Substitutions in a minibinder against an archaeal GntR-type domain

The surface covered by the binder took in the target's N-terminal segment, a proline-containing loop, a short helix and nearby charged residues. The target was an archaeal HTH gntR-type domain-containing protein, and the binder was an 86-residue minibinder. All structures and binding outcomes here were predicted by computer, and none was measured in an experiment.

Target sequence: MILITVNHNSRDPPYKQIYDQIVYSISIGNLRKGDVIPPSRILAGTLDVNYHTVNKAYQQLRENGIISLSKRRRYVVTEGNRDTRSVDEFFLKEEEIIDDAIARGLRDQEIIEAVKKILTARSKKRYGD

Starting binder sequence: MSEEEYERYIRKFLKLQAAAWLNGKEPGEAFLDYLASSADRGTITVETVELAQRLAREYARKHGIDSRRVEELLRELEEIKRKAEQ

The first variant had asparagine in place of the binder's loop residue Glu29, and it outperformed the starting design in silico. Both side chains only grazed target Arg74, so the local contacts did not explain the gain. Elsewhere, binder Tyr9 reached target Leu47, while binder Ile10 lost target Leu3. Asn29 was carried forward.

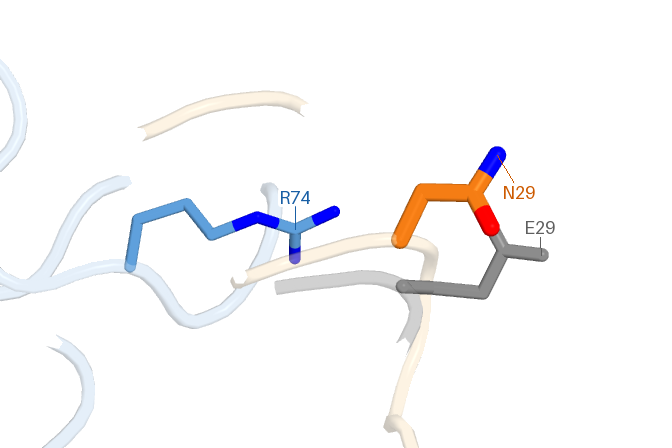
Asparagine (orange) in place of binder Glu29 (gray), with target Arg74 (blue). Here and below, any dashes link polar atoms that lie close in one sampled model; the text goes by what most predictions agree on, which may be fewer bonds.

Valine in place of Asp33, in the binder's second helix, gave a far poorer predicted binder than the best design so far. The aspartate had formed salt bridges with target Arg72 and Arg74. The variant could not be placed confidently on the target, probably because valine had no negative charge to offer these arginines.

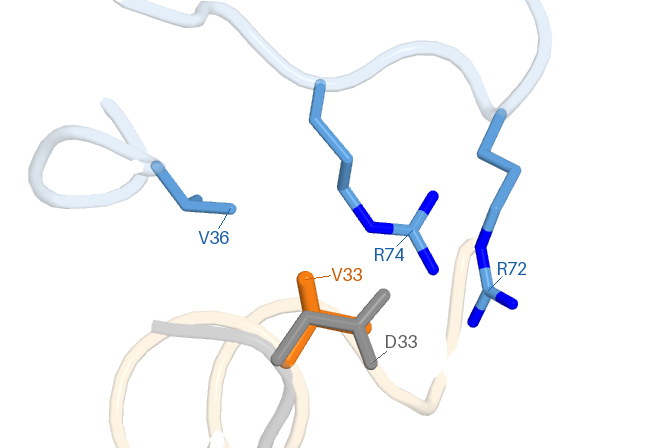
Valine in place of binder Asp33, overlaid on the earlier pose, with target Val36, Arg72 and Arg74.

With arginine in place of Tyr6, in the first helix, the design became a better predicted binder. Arginine lay against target Leu3 as tyrosine had, presumably using its hydrocarbon stem. Binder Ile10 regained Leu3 and binder Tyr9 packed against target Ile4, so the benefit may have come through these neighbours. Arg6 was kept.

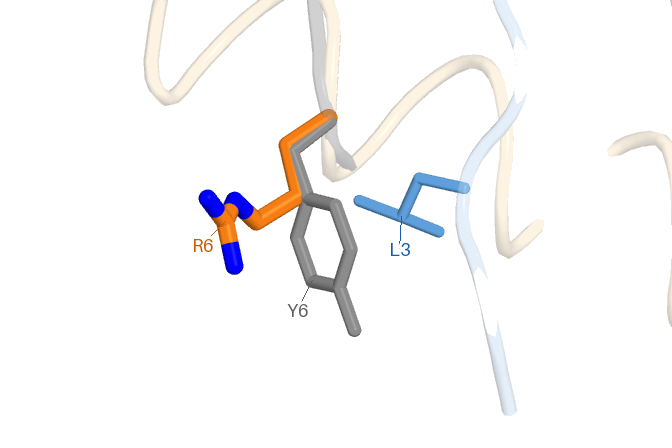
Arginine in place of binder Tyr6, with target Leu3.

A variant with tyrosine in place of the binder's Arg41, in the second helix, greatly underperformed in silico. The arginine had rested against target Arg32, despite their like charges, and formed a salt bridge with target Asp35. Tyrosine could not supply that ion pair, which may explain why no reliable binding pose emerged.

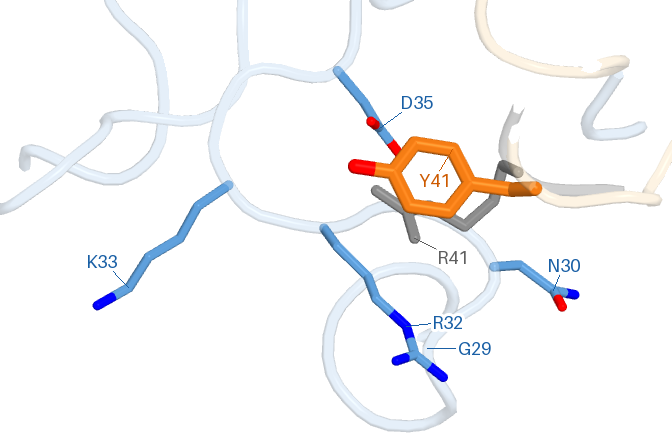
Tyrosine in place of binder Arg41, overlaid on the earlier pose, with target residues including Arg32 and Asp35.

Serine in place of Pro27, in the loop between the binder's first two helices, made a poorer predicted binder. The proline had no consistent target contact at this stage, whereas serine touched target Ile42. However, binder Gln17 lost Ile42 and binder Tyr34 lost target Pro39. The rigid proline may have helped position the flanking helices.

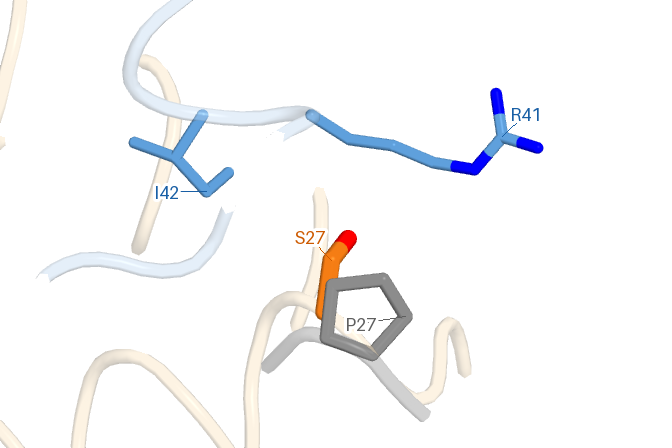
Serine in place of binder Pro27, with target Arg41 and Ile42.

Arginine in place of the binder's Asp33 underperformed in silico by a wide margin. Aspartate had packed and formed a salt bridge with target Arg74, but the variant had no dependable pose. Reversing the charge probably turned attraction into repulsion. Together with the valine result, this suggested a need for an acidic side chain.

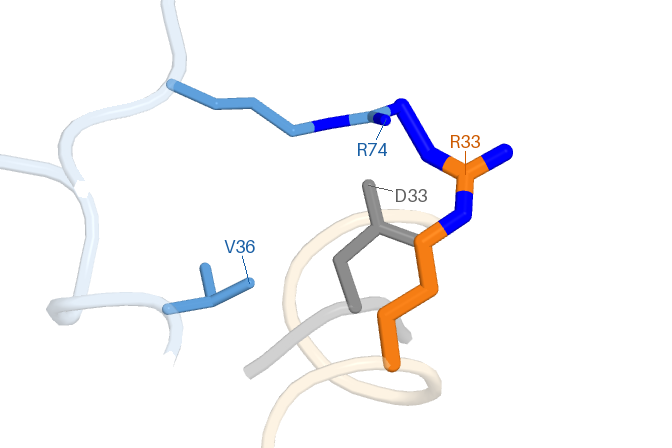
Arginine in place of binder Asp33, with target Val36 and Arg74.

Putting lysine in place of the binder's Arg41 produced a much poorer predicted binder. Lysine retained the salt bridge to target Asp35 but lost the packing against target Arg32, and binder Ser37 lost its hydrogen bond to the backbone of target Val36. Positive charge alone seemed insufficient, perhaps because arginine's reach and flat guanidinium group also mattered.

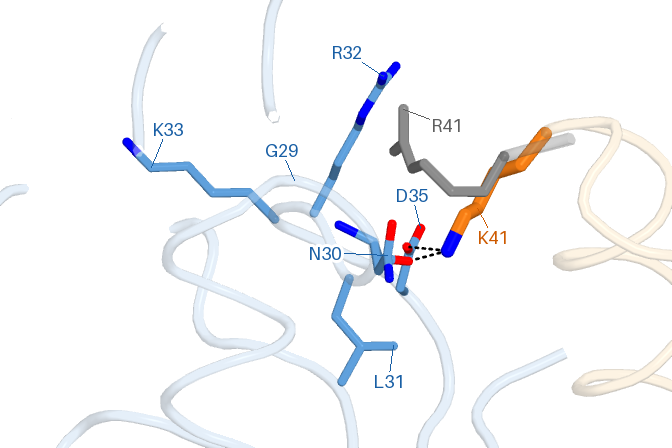
Lysine in place of binder Arg41, with target residues Gly29 to Lys33 and Asp35.

The variant with tryptophan in place of Leu16, in the first helix, fell far behind the best design so far in silico. Leucine had fitted against Ile42 and Gly45 on the target's short helix. With tryptophan the pose was uncertain. Glycine lets a partner approach the backbone closely, and the large indole ring probably obstructed that approach.

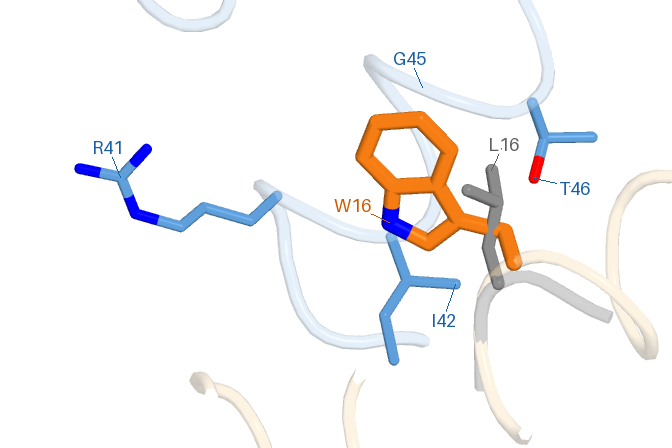
Tryptophan in place of binder Leu16, with target Arg41, Ile42, Gly45 and Thr46.

Phenylalanine in place of Tyr34, in the second helix, also yielded a far poorer predicted binder. The ring still packed against target Met1, Val36, Ile37 and Pro38, but contact with Pro39 and the hydrogen bond to the target's Ile2 backbone were gone. Since the residues differ only by a hydroxyl, that bond was the likeliest source of tyrosine's advantage.

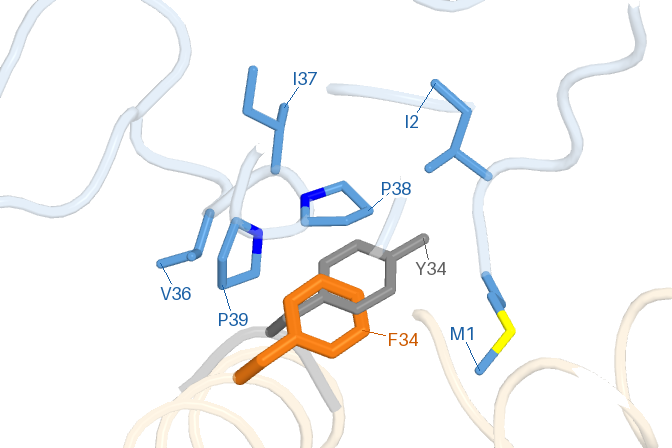
Phenylalanine in place of binder Tyr34, with target Met1, Ile2 and Val36 to Pro39.

With histidine in place of Phe31, in the same helix, the binder underperformed severely in silico. No convincing pose was found, although the phenylalanine had only brushed target Pro39. So slight a contact did not explain the loss. The more polar ring may have disturbed the binder's own hydrophobic packing.

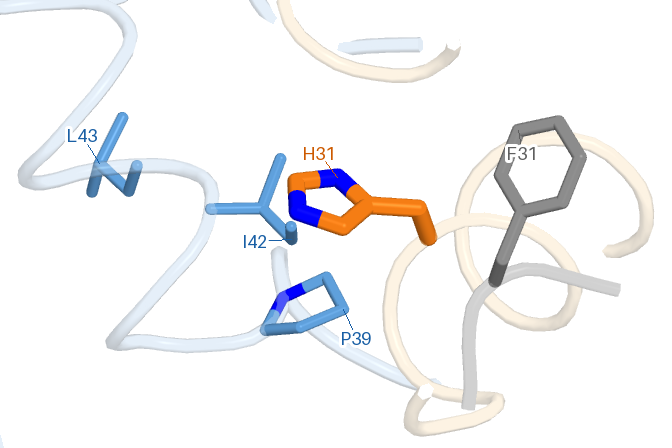
Histidine in place of binder Phe31, overlaid on the earlier pose, with target Pro39, Ile42 and Leu43.

Aspartate in place of the binder's loop residue Glu26 outperformed the best design so far in silico. Neither side chain held a lasting target contact, so the effect was probably indirect. Nearby, binder Gly28 gained a backbone hydrogen bond to target Arg72, suggesting that the shorter acid favored a useful loop shape. Farther away, binder Tyr9 switched its hydrogen bond from the target's Ile4 backbone to that of Ile2. Asp26 was carried forward.

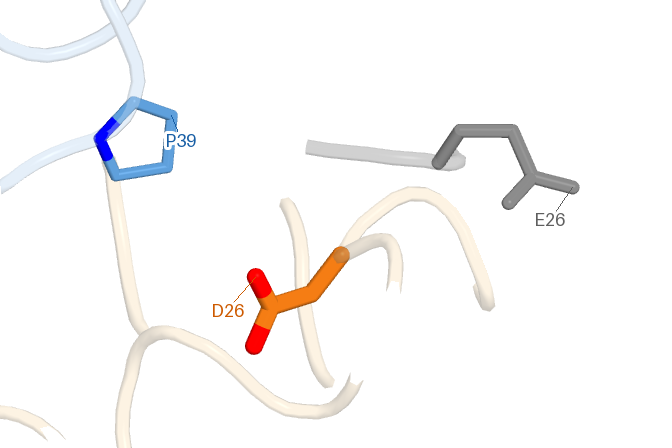
Aspartate in place of binder Glu26, with target Pro39.

Lysine in place of the binder's Arg41, now alongside Asp26, again gave a far poorer predicted binder. This time lysine kept both the Asp35 salt bridge and the Arg32 packing on the target, and hydrogen-bonded to the backbone of target Asn30, which arginine had packed against. Lost Arg32 packing therefore could not explain both lysine results. In both, binder Ser38 lost target Met1, hinting that arginine helped seat the second helix.

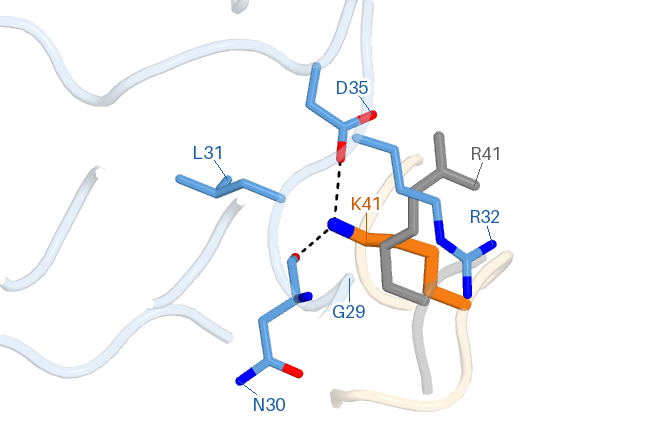
Lysine in place of binder Arg41, with target Gly29 to Arg32 and Asp35.

Methionine in place of Ala30, early in the second helix, underperformed heavily in silico. Both residues touched target Pro39, but binder Gly28 lost its backbone hydrogen bonds to target Arg72 and Arg74, and binder Leu16 lost target Ile42. The longer side chain may have pushed this end of the binder away.

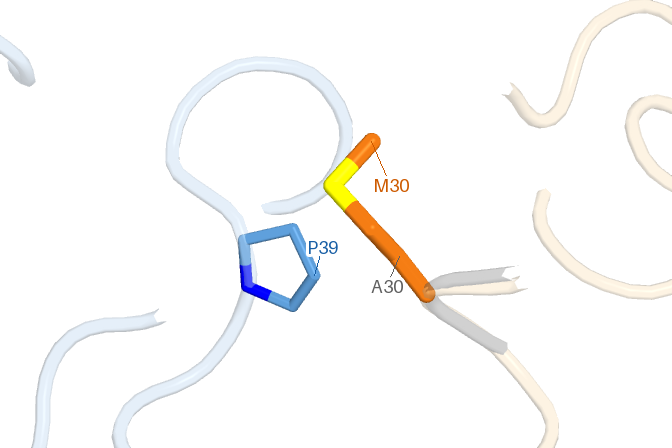
Methionine in place of binder Ala30, with the earlier binder overlaid on the new pose, beside target Pro39.

A much poorer predicted binder resulted from glutamine in place of Lys12, in the first helix. Glutamine still lay against target Thr46 but lacked lysine's hydrogen bond to the backbone of target Gly45. Lysine's length and charge probably suited the exposed carbonyl near the end of that target helix.

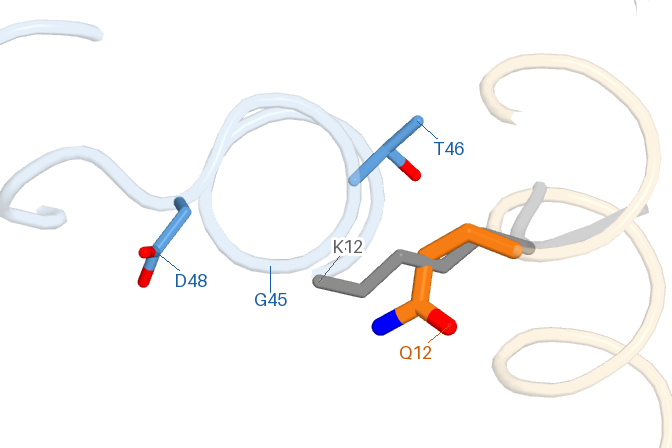
Glutamine in place of binder Lys12, with target Gly45, Thr46 and Asp48.

Glutamate in place of Phe13, also in the first helix, left the design a far poorer predicted binder. The phenyl ring had sat among target Met1, Pro38, Ile42 and Thr46. The variant had no trustworthy pose, consistent with the cost of burying a charge in a largely nonpolar patch.

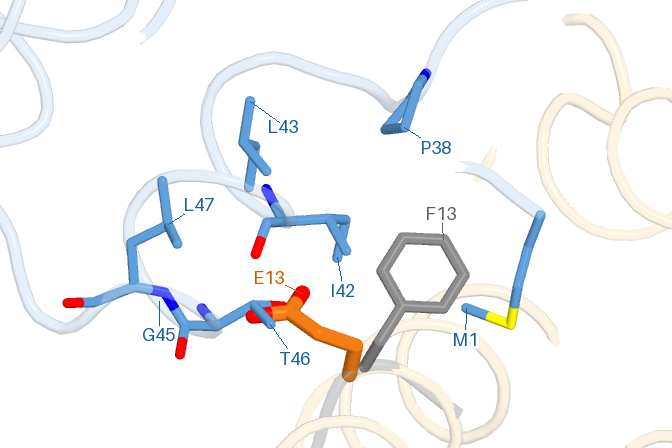
Glutamate in place of binder Phe13, overlaid on the earlier pose, with target residues including Met1, Pro38, Ile42 and Thr46.

With phenylalanine in place of Gln17, a helical turn farther along, the variant greatly underperformed in silico. Glutamine had packed against target Ile42, which the ring scarcely reached. Binder Phe31 gained contacts with target Pro39 and Ile42, while binder Gly28 lost its hydrogen bond to target Arg74. The added bulk may have shifted the binder's fit.

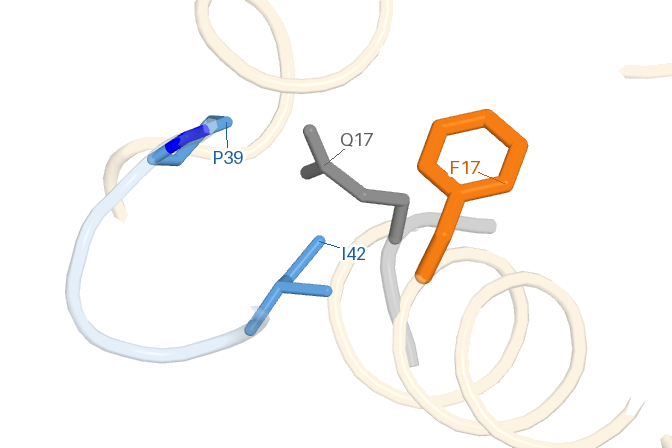
Phenylalanine in place of binder Gln17, with target Pro39 and Ile42.

The best design overall combined Arg6, Asp26 and Asn29. It was a far better predicted binder than the starting design, and its interface was modelled with confidence.

Final binder sequence: MSEEERERYIRKFLKLQAAAWLNGKDPGNAFLDYLASSADRGTITVETVELAQRLAREYARKHGIDSRRVEELLRELEEIKRKAEQ

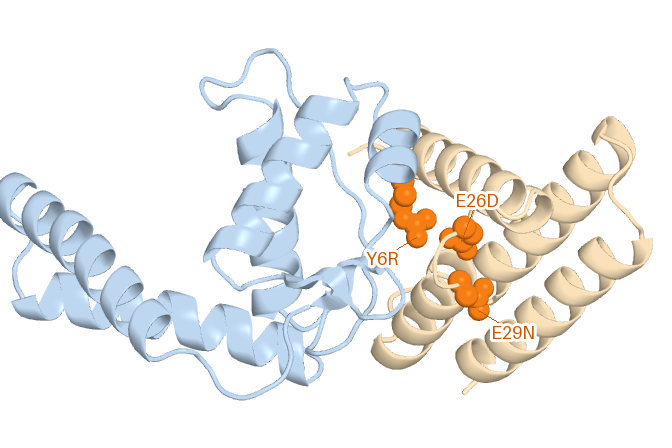
The final complex, with the target pale blue, the binder pale orange and the side chains that differ from the start as orange spheres.

Against this target, the predictions favored a nonpolar centre bordered by specific polar contacts. Binder Phe13 and Leu16 covered the patch around target Ile42, where charge at position 13 or extra bulk at 16 was disfavored. Tyr34 supplied both a ring for packing and a hydroxyl for the target's Ile2 backbone. At the edges, the predictions favored aspartate at binder position 33 facing target Arg72 and Arg74, arginine rather than lysine or tyrosine at 41 facing target Asp35, and lysine at 12 reaching the target's Gly45 backbone.

They also favored keeping binder Ala30 small and retaining Pro27 and Phe31, and they disfavored an aromatic ring at 17. The predicted gains came at the margins of the interface, from arginine at binder position 6 beside target Leu3 and from the shorter Asp26 and Asn29 in the loop near the target's arginines.